What does a helical, mixed-charge patch on the VapC ribonuclease ask of a nanobody?

The target here is ribonuclease VapC from Actinomycetes, possibly just one domain of it. VapC proteins are best known as the toxin halves of bacterial toxin-antitoxin pairs. The site is awkward because it offers two kinds of surface at once. Leucines on a helix give a greasy strip that wants to be covered, but acids, an arginine and a few aromatic residues crowd around it. A binder has to shield the greasy part from water without burying a charge that has no partner. The binder is a nanobody, a single antibody domain that reaches its target mainly through three loops, CDR1, CDR2 and CDR3.

Everything below, structures and changes in binding alike, comes from computer prediction, and no experiment has checked any of it.

Target sequence: MIGYLDTSAFVPLLIAEPSSEPCRRFWDDADVIVSSRLLYVETAAALAQARRMGRLSDETHTESLLLLDRMWSEIDVTEVDDDVVTRAAGLAHELALRGYDAVHCASAEQLNDEDVVAASGDQRLLDAWAELGMATFDTHGQSGHRSRSAAEPSAHDIERSPEAPR

Starting nanobody sequence: QVQLQESGGGLVQAGGSLRLSCVASGRTFILKSAVWFRQAPGKERKFVAAILIGIIIYAESVKGRFTISRDNAKNTVHLQMNSLKPEDTAVYYCHSIDTVTGRFYWGKGTQVTVSS

Structure prediction before any mutation:
């Protein structure tokens, strides 16, 4: 399979989370791993926030950054070009996606291959991919979908961190 | 067989400069990304600076005074330390991951002593 993953499916590979085992299985099962250029900065930001929240020590934070760079070299990166941005803007409107989620949605869609499986822990992104007819992998154990947190829309921009169920 | 080795430490007066080096030994260990830590006597090991593929990060206490860089031809990472202060006195450690094996390594450290 061609595995596409967003930040919520990638961060559990770098730091221990309940979804770490299913994310590692997805990673190991893929013949090719694909993601957006945005993944690097989104992941660095999520790791920095985990450090500020006290979830990571200085040592574990820097080890996660070193591991980010190692695994980044194994990802086939899609660029955020004009075609992706234009499509993502439409998807953000039609499917009520935040900007980063809309970019991931468009980036996976443009691969346009029946072997693509798109992985996320974000239910809104999973639902959007399913609406587009794409195969998905829910990193939270395949139970279908999780209830979105109704209370935290603005925190969600930063908290697209893998620990923040919505 | 695989090791990180720091060099370039020493005694320097306040306001002076030192250049630390970290080199990876072993035929397969490519030093693409690295982190410097320091440990003062009786204190916890603290982050100093990191060089990653796309970004460089500094601890707030060293911003503007220290510069981290990489020499790929020599498989070496450097820490240029300018405007040194007595509070910079510590053992400086290089920390990295072997990109082939995924194993983390620490160097043995190099002593930096800044006299007032």
């Amino acid at each position: 399979m061609i595995g596409y993953l967003d930040t919520s499916a990638f961060v559990p590979l770098l730091i221990a989370e309940p979804s770490s085992e299913p994310c590692r299985r997805f990673w190991d099962d893929a013949d090719v791993i694909v993601s957006s250029r945005l993944l690097y900065v989104e992941t660095a930001a999520a790791l920095a926030q985990a450090r500020r929240m006290g979830r990571l020590s200085d040592e574990t934070h820097t080890e996660s950054l070193l591991l980010l760079d190692r695994m980044w070299s194994e990802i086939d990166v899609t660029e955020v070009d004009d075609d992706v941005v234009t499509r993502a803007a439409g998807l953000a409107h039609e499917l009520a996606l935040r900007g980063y989620d809309a970019v991931h949605c468009a980036s996976a869609e443009q691969l346009n291959d029946e072997d693509v499986v798109a992985a996320s822990g974000d239910q809104r992104l999973l639902d959007a991919w399913a609406e587009l007819g794409m195969a998905t992998f829910d990193t939270h154990g395949q139970s279908g979908h999780r209830s979105r947190s109704a209370a935290e829309p603005s925190a969600h921009d930063i908290e697209r961190s893998p620990e923040a169920p919505r | 067989q695989v090791q990180l080795q720091e060099s370039g430490g020493g005694l320097v007066q306040a306001g002076g400069s030192l250049r630390l080096s970290c080199v990876a030994s072993g035929r397969t260990f490519i030093l693409k990304s690295a982190v410097w830590f320091r440990q003062a006597p009786g204190k916890e090991r603290k982050f100093v600076a990191a060089i990653l593929i796309g970004i460089i990060i500094y601890a707030e206490s060293v911003k503007g005074r220290f510069t981290i860089s990489r020499d790929n031809a020599k498989n070496t990472v450097h820490l240029q330390m300018n405007s040194l202060k007595p509070e910079d006195t510590a053992v400086y450690y290089c920390h990295s991951i072997d990109t082939v094996t995924g194993r983390f390594y620490w160097g043995k450290g190099t002593q930096v002593t800044v006299s007032s």

Numbering simply counts along each chain, so it won't match the usual antibody schemes. On the target, the site is made of helical residues: Tyr40, Asp58, Glu59, Thr62, Glu63, Leu65, Leu66, Leu67, Asp69, Arg70, Trp72 and Ser73. In the starting model, the nanobody's Val35, Leu52, Ile97 and Phe104 cover the leucines, Ser33 hydrogen-bonds to target Asp69, and His95 does the same with target Glu63. Phe37, Phe47 and Trp106, from the framework, sit against the stretch from Asp58 to Thr62. This is the first parent sequence, and each mutant is compared with whichever parent is current.

The first mutant has arginine in place of Ile53, in CDR2. Its interface score against the target is likely much worse than that of the parent sequence, which stays as it is. Ile53 lies against target Asp69 and its backbone hydrogen-bonds to that same residue. An arginine near an aspartate sounds attractive, but the model can't place the new side chain reliably, so there are no new contacts to read. A plausible inference is that a long, charged side chain doesn't suit a spot where a compact greasy one was settled.

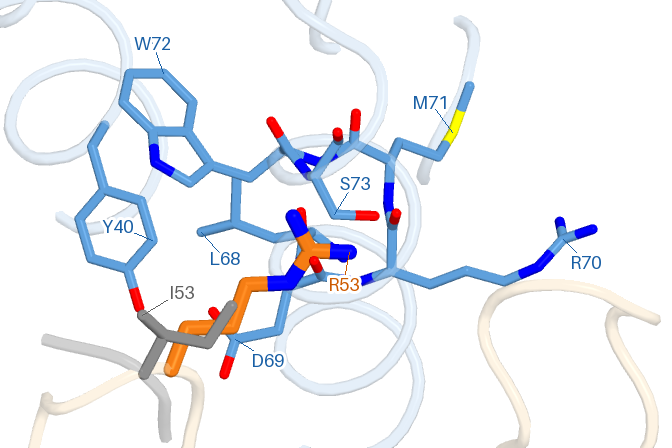
Close-up of arginine (orange) in place of Ile53 (gray), laid onto the earlier design's pose, with target residues Tyr40, Asp69, Arg70 and Trp72 among those in blue. Throughout, dashed lines are the polar contacts of just the one model drawn; a bond that most other predictions lack is treated as absent in the text.

Next door in CDR2, the second mutant has asparagine in place of Leu52. If this substitution were made, binding would probably be compromised, so the parent sequence is kept. Leu52 rests on target Leu65 and Asp69. Asparagine still touches both, and its side chain gains hydrogen bonds to Asp69 and to the backbone of Leu65. Elsewhere, binder Ser33 loses its packing on Asp69, and Phe37 loses its packing on Asp58 and Thr62. The likely reason is polarity: an amide is a poor replacement for a greasy side chain beside a leucine, and the new hydrogen bonds don't appear to repay the loss.

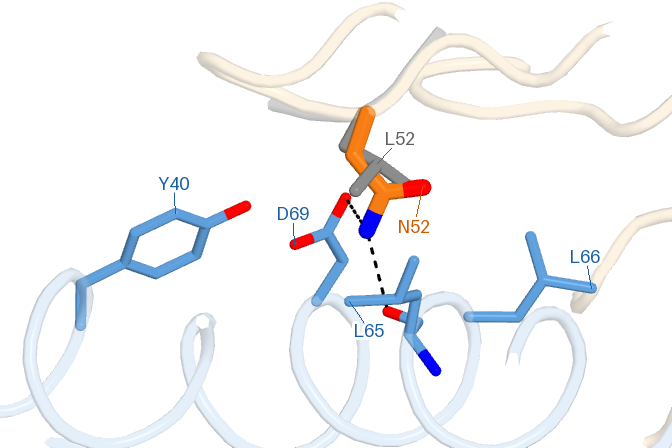
Close-up of asparagine in place of Leu52, with target residues Tyr40, Leu65, Leu66 and Asp69.

The third mutant moves to CDR3, with phenylalanine in place of Thr99. Computationally, the binder carrying it binds favorably compared with the parent sequence, and it becomes the new parent. Thr99 contributes only a backbone hydrogen bond to target Arg70. Phe99 keeps that bond and adds a side chain lying against Asp69, Arg70 and Ser73. The backbone of binder Gly54 also picks up a hydrogen bond to target Tyr40, while Phe37 gives up its packing on Asp58. The gain probably comes from size, since a large greasy side chain covers surface that threonine leaves open.

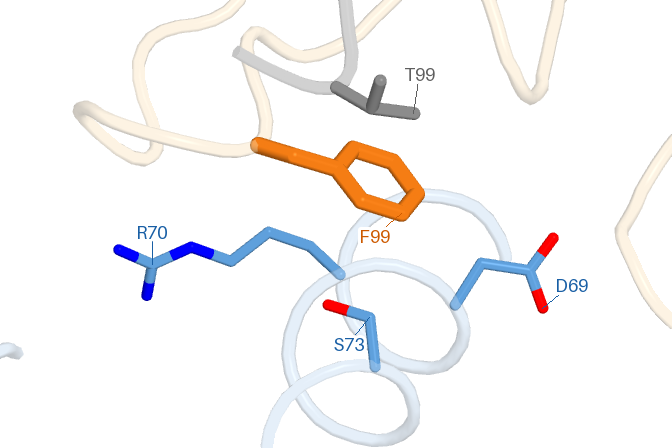
Close-up of phenylalanine in place of Thr99, with target residues Asp69, Arg70 and Ser73.

The same kind of side chain is then tried two positions earlier in CDR3, as phenylalanine in place of Ile97. The interface score for this substitution is likely much worse than that of the parent sequence, so it is dropped. Ile97 sits on target Leu66, Leu67 and Arg70, right over the greasy strip. The model finds no trustworthy position for the phenylalanine. That would fit a ring too bulky for the space isoleucine fills, though this is a guess rather than something the model shows.

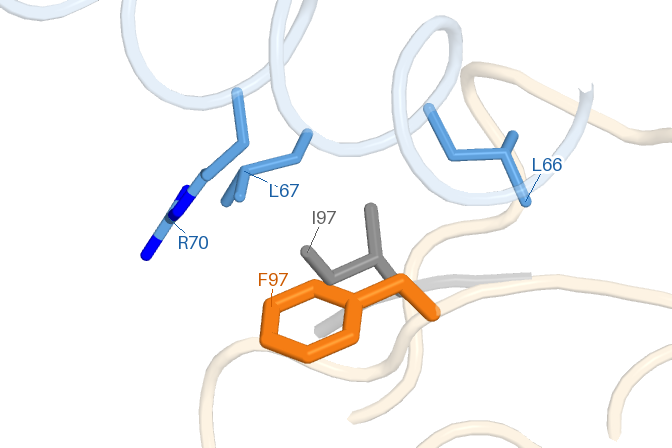
Close-up of phenylalanine in place of Ile97, with target residues Leu66, Leu67 and Arg70.

In CDR1, the next mutant has methionine in place of Val35. With this substitution, binding would probably be compromised, and the parent sequence stands. The contacts don't say why: valine and methionine both pack on target Thr62 and Leu66. Methionine is longer and floppier, so it may fit less neatly, but that is only a possibility.

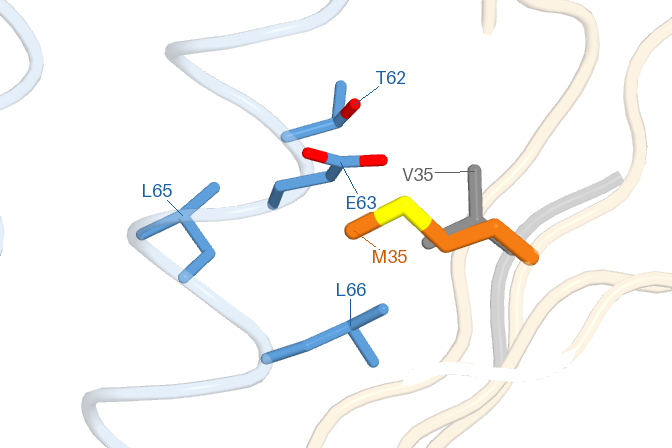
Close-up of methionine in place of Val35, with target residues Thr62, Glu63, Leu65 and Leu66.

Also in CDR1, another mutant has valine in place of Leu31. Computationally, this binder binds comparably to the parent sequence, and it isn't carried forward. Neither side chain has a steady contact with the target, which probably explains why the swap matters so little. The hydrogen bond from the backbone of Gly54 to target Tyr40 does disappear in this model, with no visible cost.

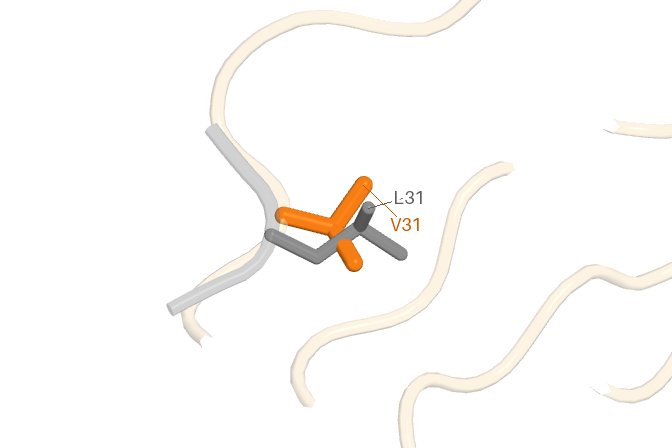
Close-up of valine in place of Leu31, where no target residue is close enough to be drawn.

Back in CDR3, the next substitution is phenylalanine in place of Ser96. Its interface score is likely much worse than that of the parent sequence, which is retained. Ser96 only grazes target Leu66, and the phenylalanine has no dependable placement in the model. The jump in size from serine is a reasonable suspect, since a small residue here may be what lets the loop sit close to the helix.

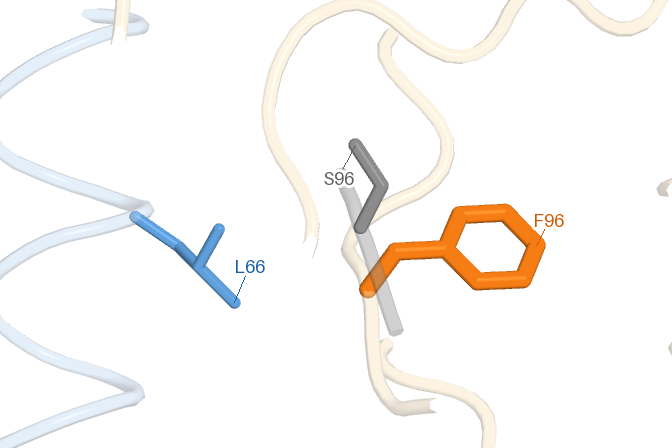
Close-up of phenylalanine in place of Ser96, with target residue Leu66.

Position 53 returns with methionine in place of Ile53. Binding would probably be untouched, so the parent sequence doesn't change. Methionine packs on target Asp69 as isoleucine does, and the backbone hydrogen bond to Asp69 survives. One greasy side chain seems able to stand in for another here.

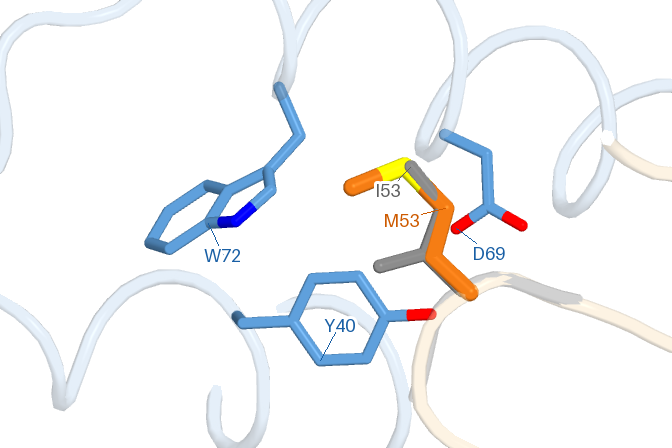
Close-up of methionine in place of Ile53, with target residues Tyr40, Asp69 and Trp72.

Position 52 also comes back, this time with phenylalanine in place of Leu52. Computationally, this mutant binds favorably compared with the parent sequence and takes over as the new parent. In the current model Leu52 packs on target Leu65 alone, whereas Phe52 reaches Thr62, Leu65 and Leu66. Binder Phe37 loses its packing on Thr62. The inference is that a broader greasy side chain covers more of the leucine strip.

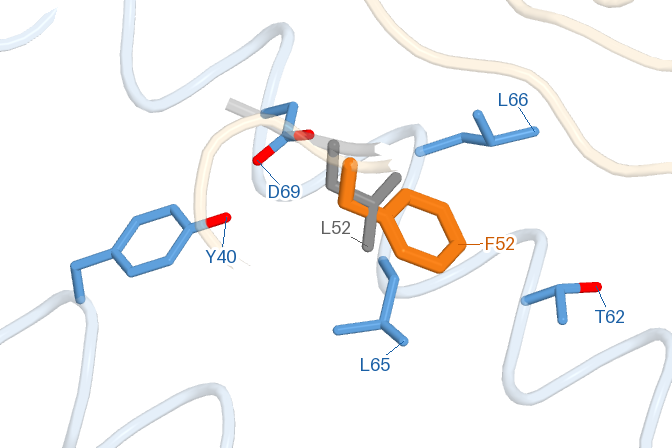
Close-up of phenylalanine in place of Leu52, with target residues Tyr40, Thr62, Leu65, Leu66 and Asp69.

With Phe52 in place, valine in place of Leu31 is tried again. The interface score is likely equal to that of the parent sequence, and the substitution is left out. As before, neither side chain has a steady contact with the target, so a neutral result is what you'd expect.

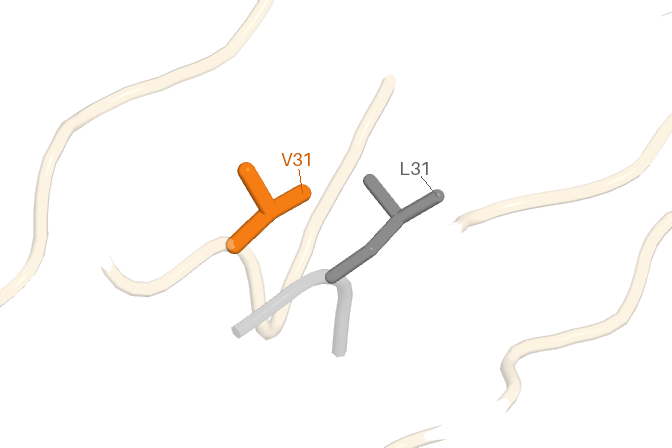
Close-up of valine in place of Leu31 in the newer parent, where no target residue is close enough to be drawn.

Arginine in place of Ile53 also gets a second look in this parent. Binding would probably be compromised again, so the parent sequence stays. This time the side chain can be placed. It packs on target Tyr40, Asp69 and Trp72, the backbone hydrogen bond to Asp69 remains, and binder Arg45 forms a salt bridge with target Glu59. Against that, the new arginine sits close to target Arg37, and Gly54 loses its backbone hydrogen bond to Tyr40. Repulsion between the two arginines is the likeliest culprit.

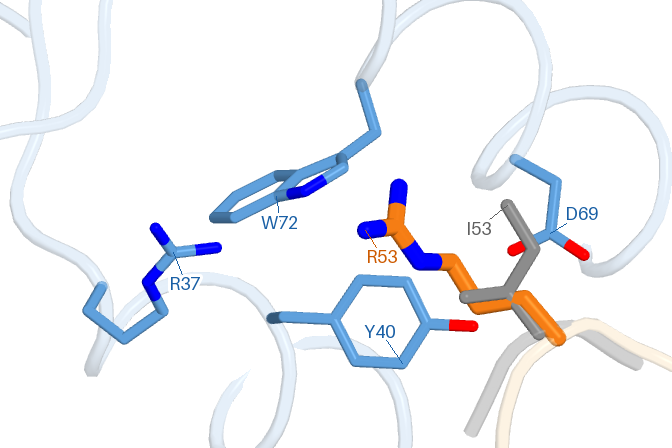
Close-up of arginine in place of Ile53 in the newer parent, with target residues Arg37, Tyr40, Asp69 and Trp72.

The next mutant has arginine in place of Asp98, in CDR3. Computationally, it binds unfavorably compared with the parent sequence and is set aside. Asp98 makes only marginal contact with target Arg70, and the arginine has no steady contact at all. Charge offers a plausible reason: an acid near Arg70 is mildly helpful, and a second positive charge would not be.

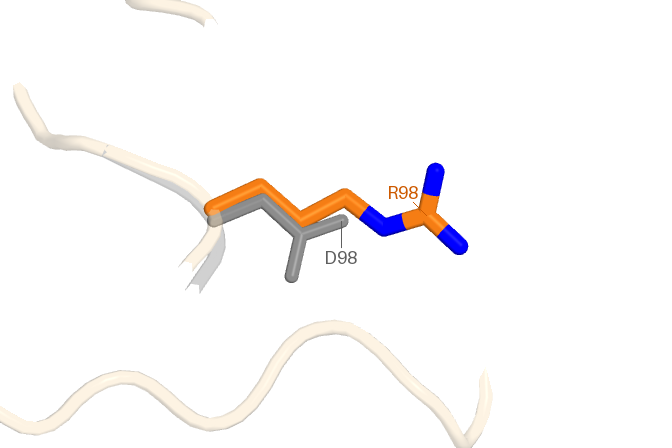
Close-up of arginine in place of Asp98, where no target residue is close enough to be drawn.

CDR2 is next, with phenylalanine in place of Gly54. The interface score for this substitution is likely better than that of the parent sequence, and the mutant becomes the new parent. Glycine has no side chain to offer, only its backbone hydrogen bond to target Tyr40. Phe54 gives up that bond and packs on Tyr40 and Trp72 instead. Aromatic rings generally sit well against each other, which probably outweighs the lost bond.

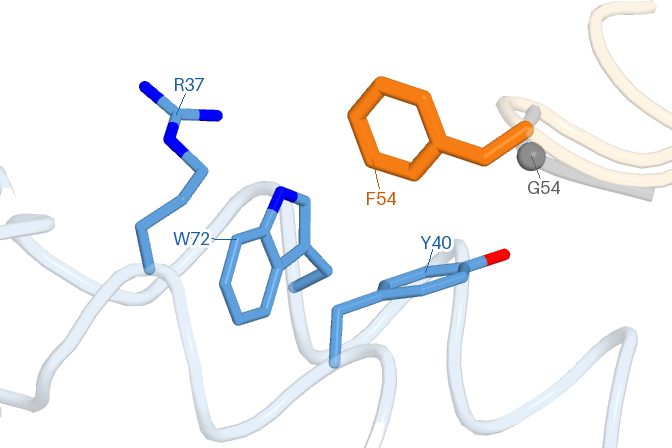
Close-up of phenylalanine in place of Gly54, with target residues Arg37, Tyr40 and Trp72.

The neighboring residue follows, with phenylalanine in place of Ile55. Binding would probably be improved, and this mutant is the parent from here on. Ile55 packs on target Tyr40, while Phe55 packs on both Tyr40 and Leu65. Phe52 loses its contact with Thr62. The extra reach of the larger side chain is the simplest explanation.

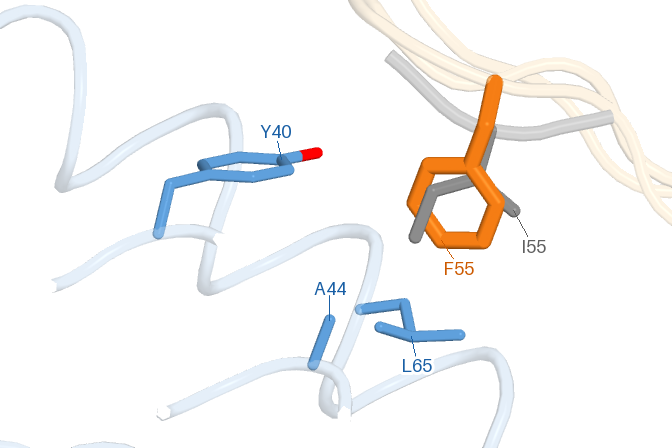
Close-up of phenylalanine in place of Ile55, with target residues Tyr40, Ala44 and Leu65.

In CDR3, another mutant has glutamine in place of Thr101. Computationally, it binds comparably to the parent sequence, which is kept. Both side chains make only glancing contact with target Arg70, so there is little here to win or lose.

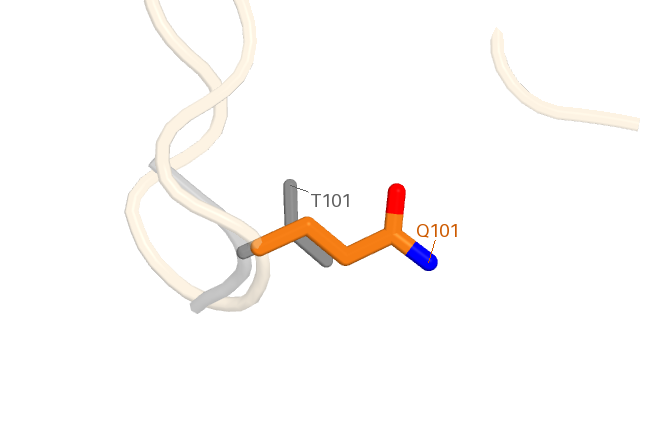
Close-up of glutamine in place of Thr101, with the old binder laid onto the new pose and no target residue close enough to be drawn.

Position 99 is revisited with leucine in place of Phe99. The interface score is likely equal to that of the parent sequence, so the phenylalanine stays. Leucine keeps the backbone hydrogen bond to target Arg70 and the packing on it, but gives up Asp69 and Ser73. Greasy cover over Arg70 may be what counts here, more than the ring itself.

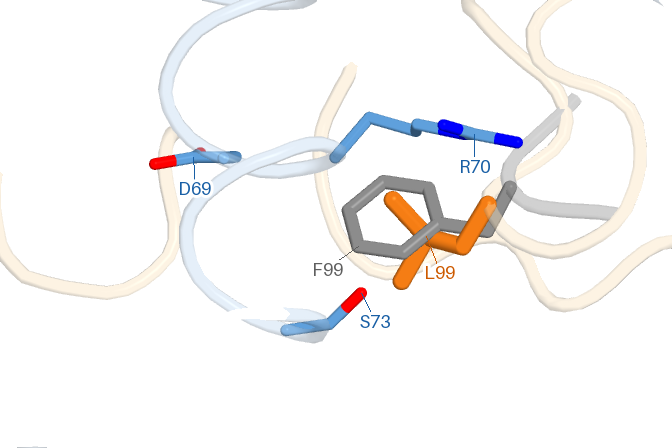
Close-up of leucine in place of Phe99, with target residues Asp69, Arg70 and Ser73.

The best design is therefore the parent carrying four substitutions, all to phenylalanine: in place of Leu52, Gly54, Ile55 and Thr99. It is predicted to bind far better than the starting nanobody.

Best nanobody sequence: QVQLQESGGGLVQAGGSLRLSCVASGRTFILKSAVWFRQAPGKERKFVAAIFIFFIIYAESVKGRFTISRDNAKNTVHLQMNSLKPEDTAVYYCHSIDFVTGRFYWGKGTQVTVSS

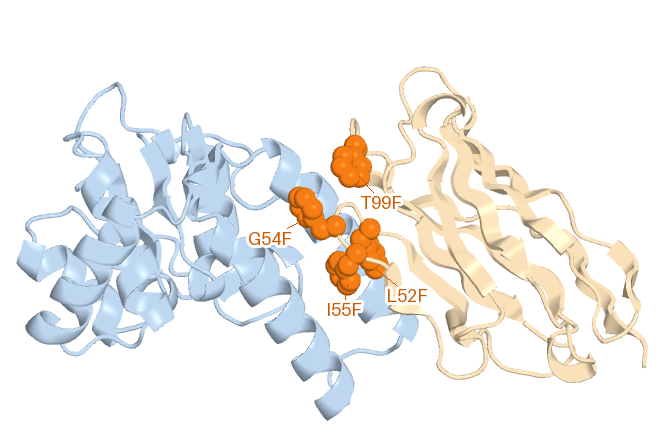
The whole complex, with the target in pale blue, the binder in pale orange, and the side chains that differ from the start as orange spheres.

So what does this target want? The predictions favor broad, greasy side chains along CDR2. Phenylalanine at 52 and 55 helps cover Leu65, and phenylalanine at 54 meets Tyr40 and Trp72. At 52, polar asparagine is disfavored even though it forms hydrogen bonds. Position 53 favors an uncharged greasy residue, either isoleucine or methionine, and arginine loses in both parents tried. In CDR3, position 99 wants greasy bulk over Arg70, and leucine does about as well as phenylalanine.

Bigger isn't better everywhere, though. The predictions favor keeping Ile97 and Ser96, where phenylalanine is strongly disfavored, and Val35, where even methionine costs something. Keep positive charge away from Arg37 and Arg70, which argues for leaving Asp98 alone. Positions 31 and 101 hardly matter in the swaps tried. The hydrogen bonds from Ser33 to Asp69 and from His95 to Glu63 persist in the best model, as does the framework packing of Phe37, Phe47 and Trp106. None of those residues was varied, so keeping them is sensible caution rather than a tested lesson.